# Side-chain swaps in a minibinder against a bacterial nucleotidyltransferase domain

The target was a bacterial protein containing a nucleotidyltransferase domain. The site spanned exposed strands and the helices and loops beside them, mixing hydrophobic patches with charged side chains.

Target sequence: MNIDELKKRLQPVFKKHNIEKVILFGSFARGEASRRSDIDLILVQNTKLRFLDRYDDVLPSFSRALPEWDVDLLIYTPAELKKISNRHFIRQALKEGKVLYESQ

Starting binder, a helical chain of 91 residues: MSAEELARRVGRLALRAVRAALRDDEDALRRAAKELARAYRELESLDDVDPRILIYADPFVSILHVESLRRYLKDHPSAQRFLIRLAERLQ

Modelled complex:
């Protein structure tokens, strides 16, 4: 699995679930992934759902798109990400991660 | 305490919170959440912390609400598995 294939498989999921930005981090972003590595994503979702309810919303679609991989999702709203975006660790993770998708 | 030791402590406290929520022990959950917030602030104050550790820990401190967590985990096994995986990544 390479990043371009990952983008291609996930495009329908991003549109279906009002995902406005996706950041790939961890071993896949560093090019160090093996066949057993997890795929680590930060999703920015426009939603009114409580944090944990977002997972029931999106996980079935991710499982269908990537049945052979474990995906670790961290799902924030734009407001939540903005609230924490001034923290040094968030800025650095966003800078060093790869933007997999961003809506216009 | 080192960043690695603090991260493991945050992970242990997160698991303790999840377990307390699953058994409806509100007092244990509240105590674990309070200790978790304290450990997270100490971890965040260190200069050399891998940002991914803080990203994994943040939901347990900043986003999750204690009453919502307790009720939600009973009804949503996928959320339970997800939170356990996050806590394990800190250990």
């Amino acid at each position: 699995m390479n990043i371009d294939e990952l983008k291609k498989r996930l495009q329908p999921v991003f549109k279906k679930h009002n995902i406005e930005k996706v950041i790939l981090f961890g071993s896949f972003a560093r090019g160090e992934a093996s066949r057993r590595s997890d795929i680590d994503l930060i999703l920015v979702q426009n939603t009114k759902l409580r944090f944990l309810d977002r997972y029931d919303d999106v996980l079935p679609s991710f499982s269908r798109a990537l049945p052979e991989w474990d995906v670790d999702l961290l799902i924030y709203t734009p407001a939540e990400l903005k609230k924490i975006s001034n923290r040094h660790f968030i800025r650095q993770a966003l800078k060093e991660g790869k933007v997999l998708y961003e809506s216009q | 305490m080192s960043a690695e030791e603090l991260a493991r402590r945050v992970g242990r406290l997160a698991l303790r919170a999840v377990r307390a929520a699953l058994r409806d022990d509100e007092d244990a959950l509240r105590r674990a959440a309070k200790e978790l917030a304290r450990a997270y602030r100490e971890l965040e104050s260190l200069d050399d912390v891998d940002p991914r550790i803080l990203i994994y820990a943040d939901p347990f401190v900043s986003i999750l609400h204690v009453e919502s967590l307790r009720r939600y985990l009973k009804d949503h096994p996928s959320a339970q598995r997800f939170l356990i995986r996050l806590a394990e990544r800190l250990q």

Nothing was tested in the laboratory; all structures and outcomes came from computation. Each mutant was built on and compared with the reference, the best design up to that point. All swaps were in the binder.

## D58->L and F82->L

Binder D58, in helix 3, formed a salt bridge with target R87, and F82, in helix 5, lay against target Y55. With leucine at both positions, the mutant underperformed in silico and could not be placed reliably on the target. Losing the charge pair or shrinking the side chain at 82 may have been responsible.

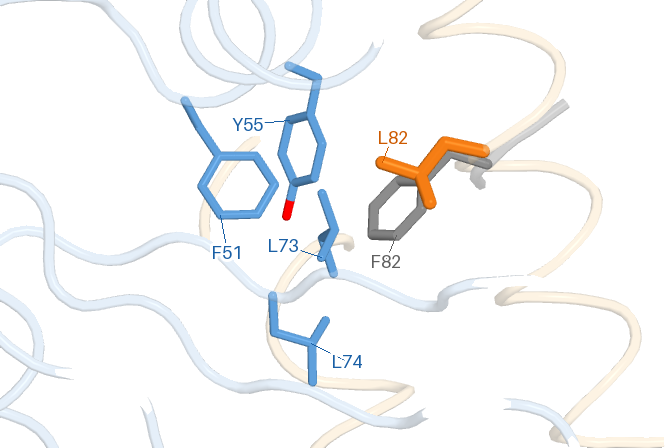
F82->L near target F51, Y55, L73 and L74, with the old side chain gray, the new one orange and the target's residues blue. Here and below, any dashes link polar atoms that lie close in one sampled model; the text goes by what most predictions agree on, which may be fewer bonds.

## P51->M and R52->Q

Early in helix 3, binder P51 touched target Q92 and R52 rested on target F25. The mutant was predicted to bind worse, and its placement was uncertain. Proline can favor the start of a helix and arginine suits acidic surroundings, so either loss could have mattered.

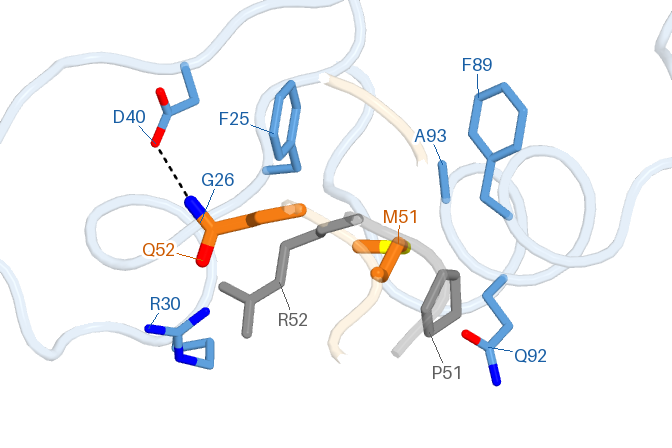
P51->M and R52->Q with target F25, R30, D40, Q92 and A93.

## R41->E and P59->F

Binder R41, in helix 2, had no lasting contact with the target, while P59, within helix 3, touched target F51. The modelled interface improved, and this mutant became the reference.

F59 reached target F51, Y55 and L74, and binder R52 gained a salt bridge to target D72. The ring probably filled hydrophobic space while relieving a helix of its proline. E41 made no steady contact, though a contribution from it could not be excluded.

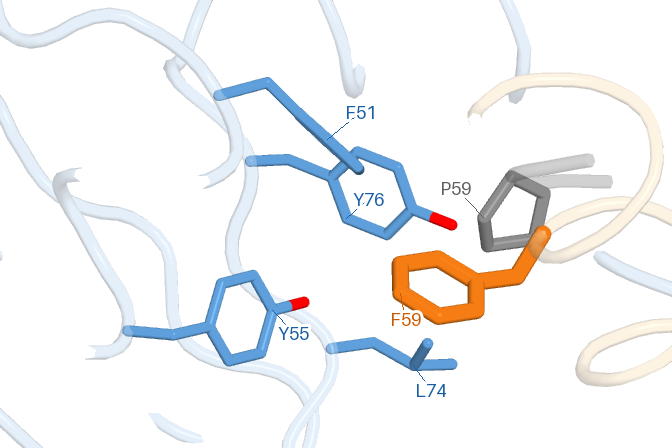
P59->F among target F51, Y55, L74 and Y76.

## Y72->Q and A79->G

Binder Y72, in helix 4, lay against target L52 and D53, and the backbone of A79, in helix 5, hydrogen-bonded to target D56. Predicted binding was about level, so the reference stayed.

Q72 touched target R50 and L52 and hydrogen-bonded to the backbone of F51 and L52, while G79 only grazed the surface. Binder I55 and F59 lost some packing, perhaps offsetting the new bonds.

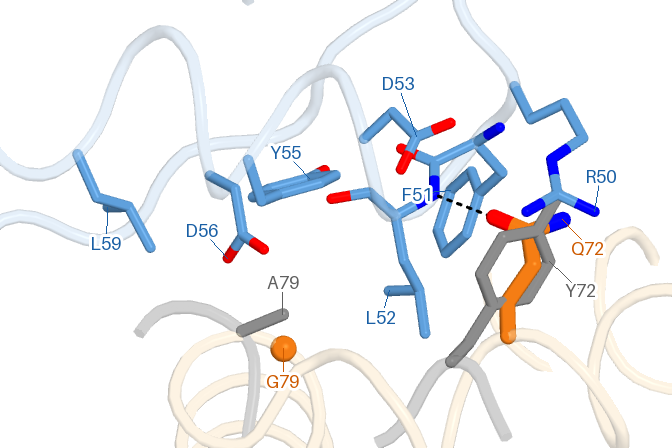
Y72->Q and A79->G beside target R50, F51, L52, D53 and D56.

## P51->Q and Y72->Q

Binder P51 now touched target Q92 and A93, and Y72 still covered target L52 and D53. Two glutamines made little difference in silico, and neither was kept. Q51 retained target A93, while Q72 met target R50 without forming the backbone hydrogen bonds. Proline at 51 thus appeared replaceable.

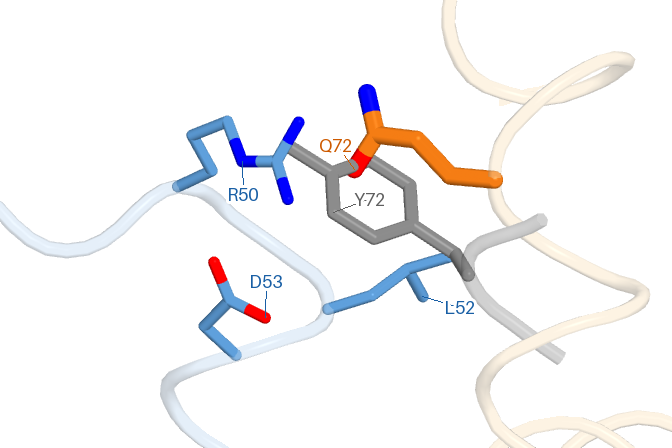
Y72->Q with target R50, L52 and D53.

## R71->E, Y72->Q and A79->G

The swaps at Y72, against target L52 and D53, and A79, bonded to target D56, were joined by a charge reversal at binder R71, a helix 4 residue without steady target contact. This mutant outperformed the reference in silico and replaced it.

Q72 again bonded to the backbone of target F51 and L52. Binder F59 gained target Y76 and L73 gained target L52, although I55 lost packing. Since the other two swaps alone had been neutral, R71->E appeared to tip the balance. E71 formed no lasting contact, so its effect was presumably indirect.

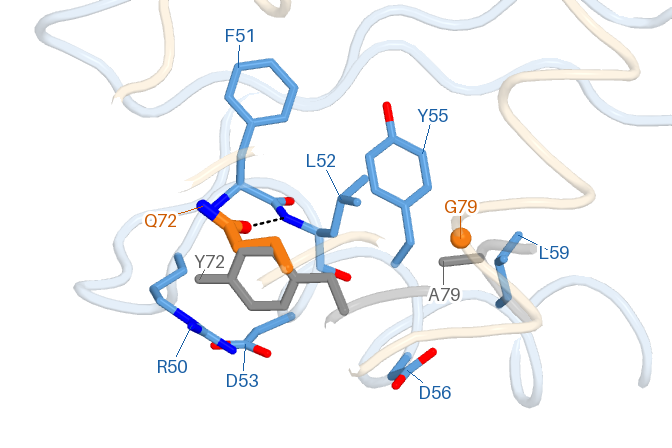
Y72->Q and A79->G near target R50, F51, L52, Y55 and D56.

## L54->I and V66->L

Binder L54, in helix 3, leaned on target F89, and loop residue V66 had no regular partner on the target. The mutant was predicted to bind better, and both swaps were carried forward.

I54 contacted target F89, I90 and A93, and the longer L66 reached target F51. Binder L43 and I55 also gained packing, on target F89 and I90 respectively. Isoleucine branches nearer the backbone than leucine and may have fitted this helical face more closely, though the swaps were not separated.

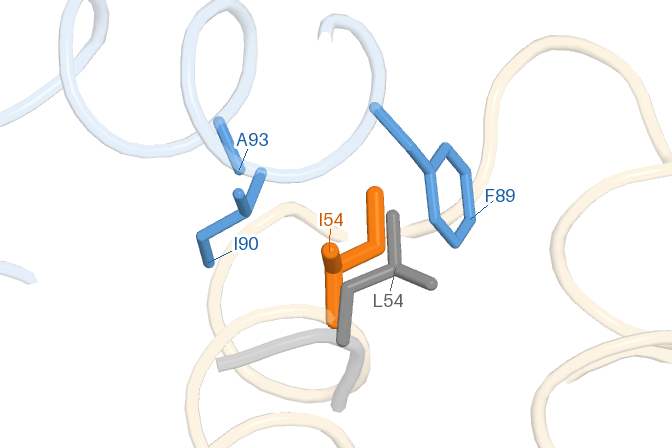
L54->I against target F89, I90 and A93.

## R52->E and I54->G

Binder R52 lay on target F25 and paired with target D40, while I54 covered target F89, I90 and A93. The modelled interface deteriorated, and the reference stood.

E52 found a salt bridge with target R30 but sat close to the like charge of D40. G54 merely brushed target F89. Repulsion, lost packing and glycine's tendency to loosen a helix were all plausible costs.

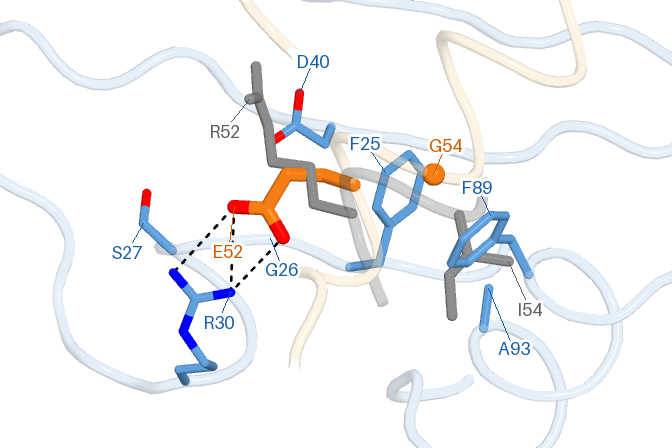
R52->E and I54->G with target F25, R30, D40, F89 and A93.

## H76->S and F82->M

Binder loop residue H76 touched target L52, D53 and D56, hydrogen-bonding to D53. F82 contacted target Y55, L59, D72 and L73. Outperforming the reference in silico, the mutant took its place.

S76 hydrogen-bonded to target D56 and the backbone of L52, and binder S78 settled against target Y55 and D56. M82 kept the same partners as phenylalanine. The small serine may have let the loop sit closer, or the flexible methionine may have fitted its patch better.

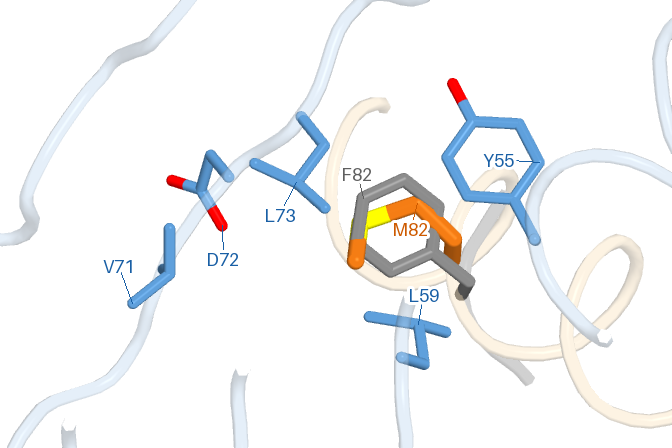
F82->M among target Y55, L59, V71, D72 and L73.

## I55->E, F59->V and M82->Y

Binder I55, in helix 3, nestled among target F25, I42, I90, A93 and L94. F59 touched target F51, L74 and Y76, and M82 touched target Y55, L59, D72 and L73. The mutant was predicted to bind far worse, with no dependable arrangement on the target.

A carboxylate in a hydrophobic pocket was a likely cause, but valine also removed a ring and tyrosine added a rigid one.

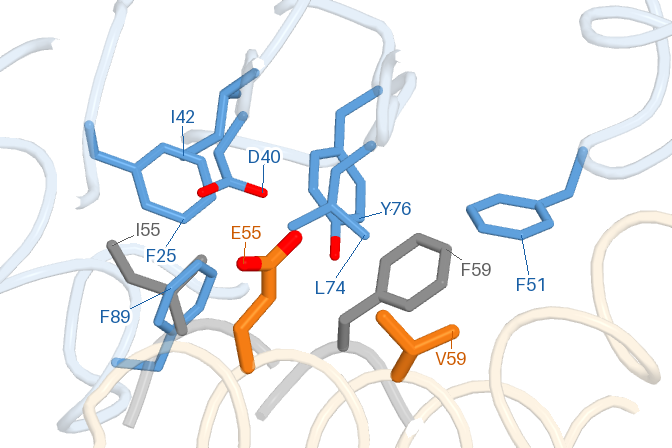
I55->E and F59->V near target F25, I42, F51, L74 and Y76.

## Q72->F and L73->M

In helix 4, binder Q72 touched target R50 and L52 and bonded to the backbone of F51 and L52, while L73 rested on target L52. The mutant underperformed in silico.

M73 kept its partner. F72 lay against target R50 and F51, but its side chain could not hydrogen-bond, and binder S78 lost its packing. A nonpolar ring probably served this exposed backbone poorly.

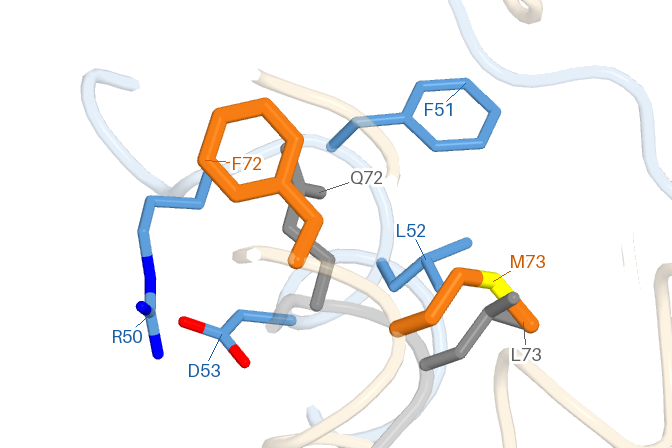
Q72->F and L73->M beside target R50, F51, L52 and D53.

## L66->A and R89->D

Binder L66 touched target F51, and R89, in helix 5, formed salt bridges with target D38, D70 and D72. The modelled interface held about steady, and the swaps were not adopted.

A66 lost its contact and D89 faced the like charges of target D38 and D72, while binder R52 picked up a salt bridge to D72. The contacts did not readily explain this tolerance, though solvent may have screened the charges.

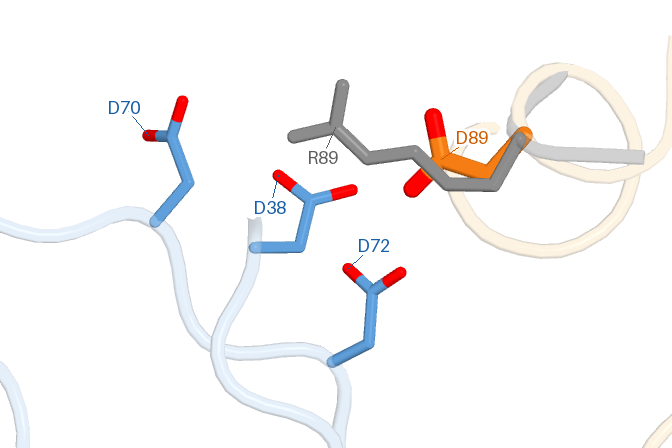
R89->D facing target D38, D70 and D72.

## I54->L and Y56->R

Binder I54 covered target F89, I90 and A93. Y56, also in helix 3, lay against target F25, D40 and L74 and hydrogen-bonded to D40 and D72. The modelled interface deteriorated sharply.

L54 retained only target F89. R56 touched target F25 and paired with D40, but gave up L74 and D72. Binder R52 lost its own bridge to target D40 and came near the like charge of R30. The arginines may have competed for one acid while hydrophobic packing thinned.

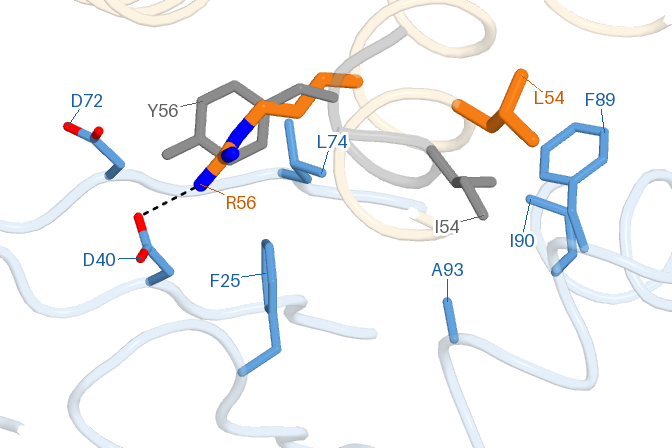
Y56->R and I54->L with target F25, D40, D72, L74, F89 and I90.

## L43->N and E44->A

Binder L43 and E44, in helix 2, both rested on target F89. Predicted binding was worse after the swaps. A44 still touched the ring, but N43 did not, and binder Y56 lost its hydrogen bond to target D72. Polar asparagine probably made a poorer cover for F89, although it was not tried alone.

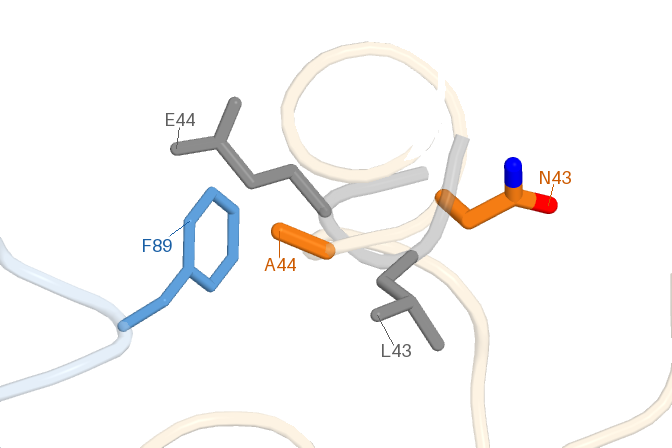
E44->A and L43->N beside target F89.

## F59->P, Q72->Y and M82->F

These swaps restored starting residues. Binder F59 had touched target F51, L74 and Y76, Q72 had bonded to the backbone of target F51 and L52, and M82 had contacted target Y55, L59, D72 and L73. The mutant underperformed by a wide margin in silico.

The binder shifted on the target. P59 lost target Y76, Y72 kept only the backbone bond to target L52, and F82 touched just target L52 and Y55. Helix 2 also lost packing on target F89, suggesting that the changes disturbed the seating of the whole binder.

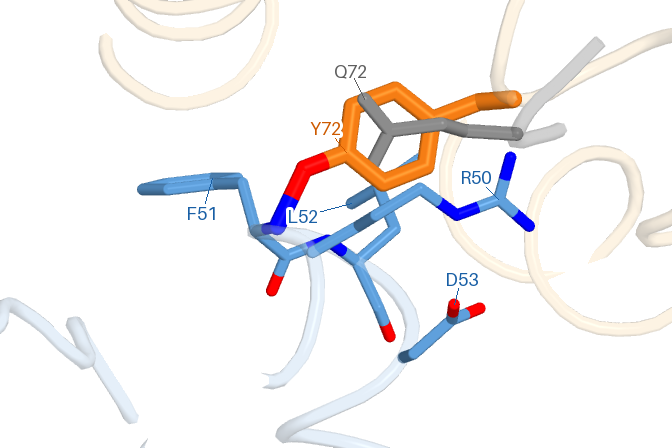
Q72->Y near target R50, F51, L52 and D53.

## Q72->Y, S76->H and S78->E

Binder Q72 bonded to the backbone of target F51 and L52, and S76 to target D56 and the L52 backbone. S78, in helix 5, touched target Y55 and hydrogen-bonded to D56. This mutant was predicted to bind much worse.

Y72 bonded to target R50 and H76 to target D53, while E78 lay against target D56 and L59. The earlier hydrogen bonds were gone, and a carboxylate now adjoined D56. Dismantling that network probably accounted for the drop, though no single swap could be blamed.

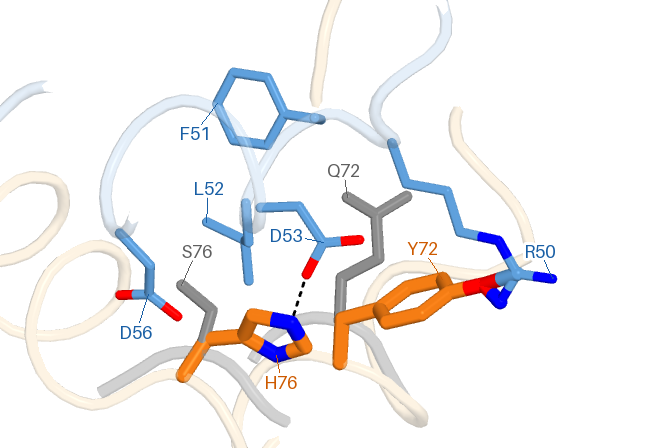
Q72->Y and S76->H with target R50, F51, L52, D53 and D56.

## S62->Q and I63->L

Late in helix 3, binder S62 skimmed target I84 and R87, and I63 touched target F51. The mutant performed much like the reference, which stayed.

Q62 reached target I84 and L63 kept F51. The salt bridge to target R87 passed from binder D58 to E44, so gains and losses may have cancelled.

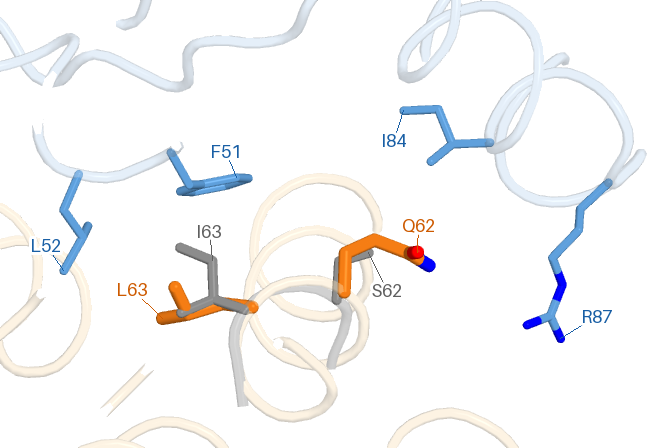
I63->L and S62->Q near target F51, L52, I84 and R87.

## I63->V and R89->K

Binder I63 touched target F51, and R89 paired with target D38, D70 and D72. Predicted binding hardly changed, and the reference was retained.

V63 still reached target F51, while K89 kept a salt bridge only to D38. As with aspartate at 89, the result suggested that these charge pairs added little.

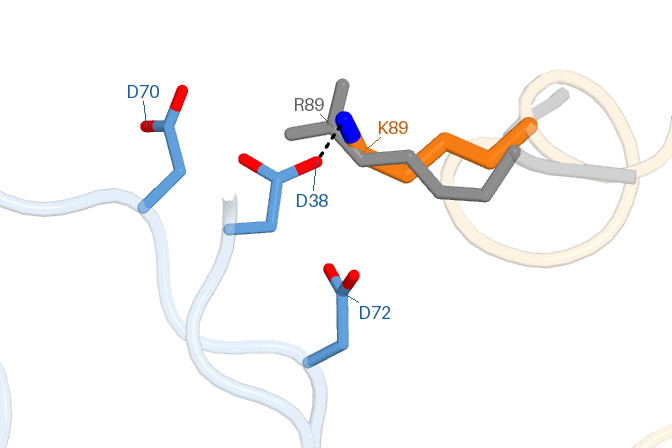
R89->K with target D38, D70 and D72.

## I55->R and L69->V

Binder I55 occupied the pocket of target F25, I42, I90, A93 and L94, whereas L69, in helix 4, only brushed target L52. The modelled interface deteriorated severely, and no trustworthy complex emerged. Both charges tried at 55 had accompanied this result, pointing to a pocket intolerant of charge, although neither swap came alone.

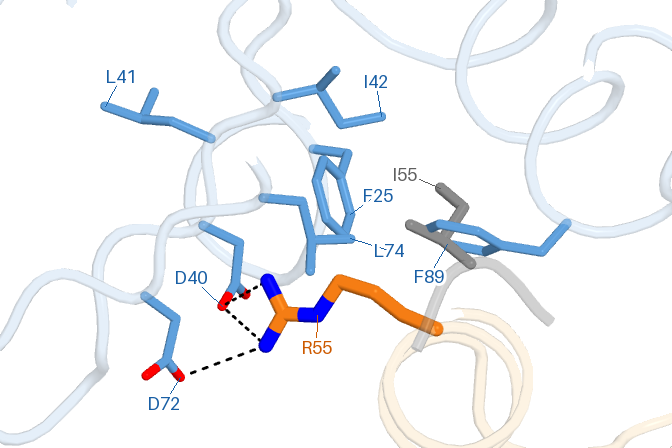
I55->R among target F25, D40, I42, L74 and F89.

## The final design

The best design overall was the mutant that introduced H76->S and F82->M. It also carried R41->E, L54->I, P59->F, V66->L, R71->E, Y72->Q and A79->G. Its interface was modelled with confidence, and it was predicted to bind far better than the starting binder.

Final sequence: MSAEELARRVGRLALRAVRAALRDDEDALRRAAKELARAYEELESLDDVDPRIIIYADFFVSILHLESLREQLKDSPSGQRMLIRLAERLQ

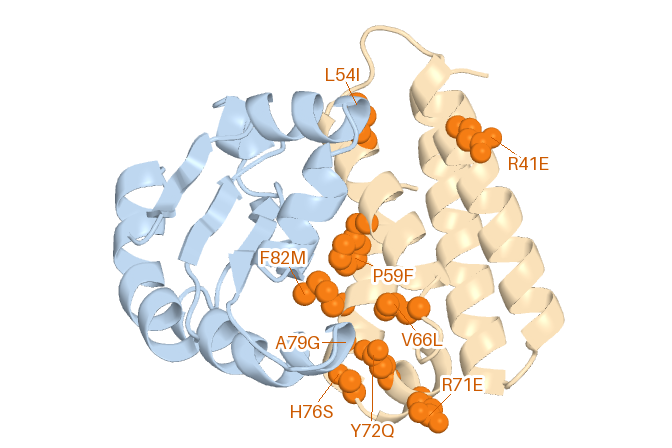
The final complex, with the target pale blue, the binder pale orange and side chains that differ from the start as orange spheres.

## What the target asked of a binder

The predictions favored a hydrophobic center on helix 3: isoleucine at 54 against target F89, I90 and A93, isoleucine at 55 in the adjoining pocket, and phenylalanine at 59 against target F51, L74 and Y76. Binder L43 helped cover target F89, and M82 suited the patch around target Y55 and L59. Because swaps came in groups, these individual preferences were inferences.

Around that center, the predictions favored binder R52 and Y56 facing target D40, with Y56 also bonding to target D72. Glutamine at 72 and serines at 76 and 78 supplied hydrogen bonds to target D56 and the backbone of F51 and L52. Binder positions 62, 63, 66 and 89 seemed forgiving, and glutamate at 71 appeared to help indirectly.

The changes to avoid were those seen in mutants with poorer predicted binding: charge at 55, glycine at 54, arginine at 56, proline or valine at 59, asparagine at 43, acids at 52 or 78 beside the target's aspartates, and rings at 72 or 76 once the polar network had formed.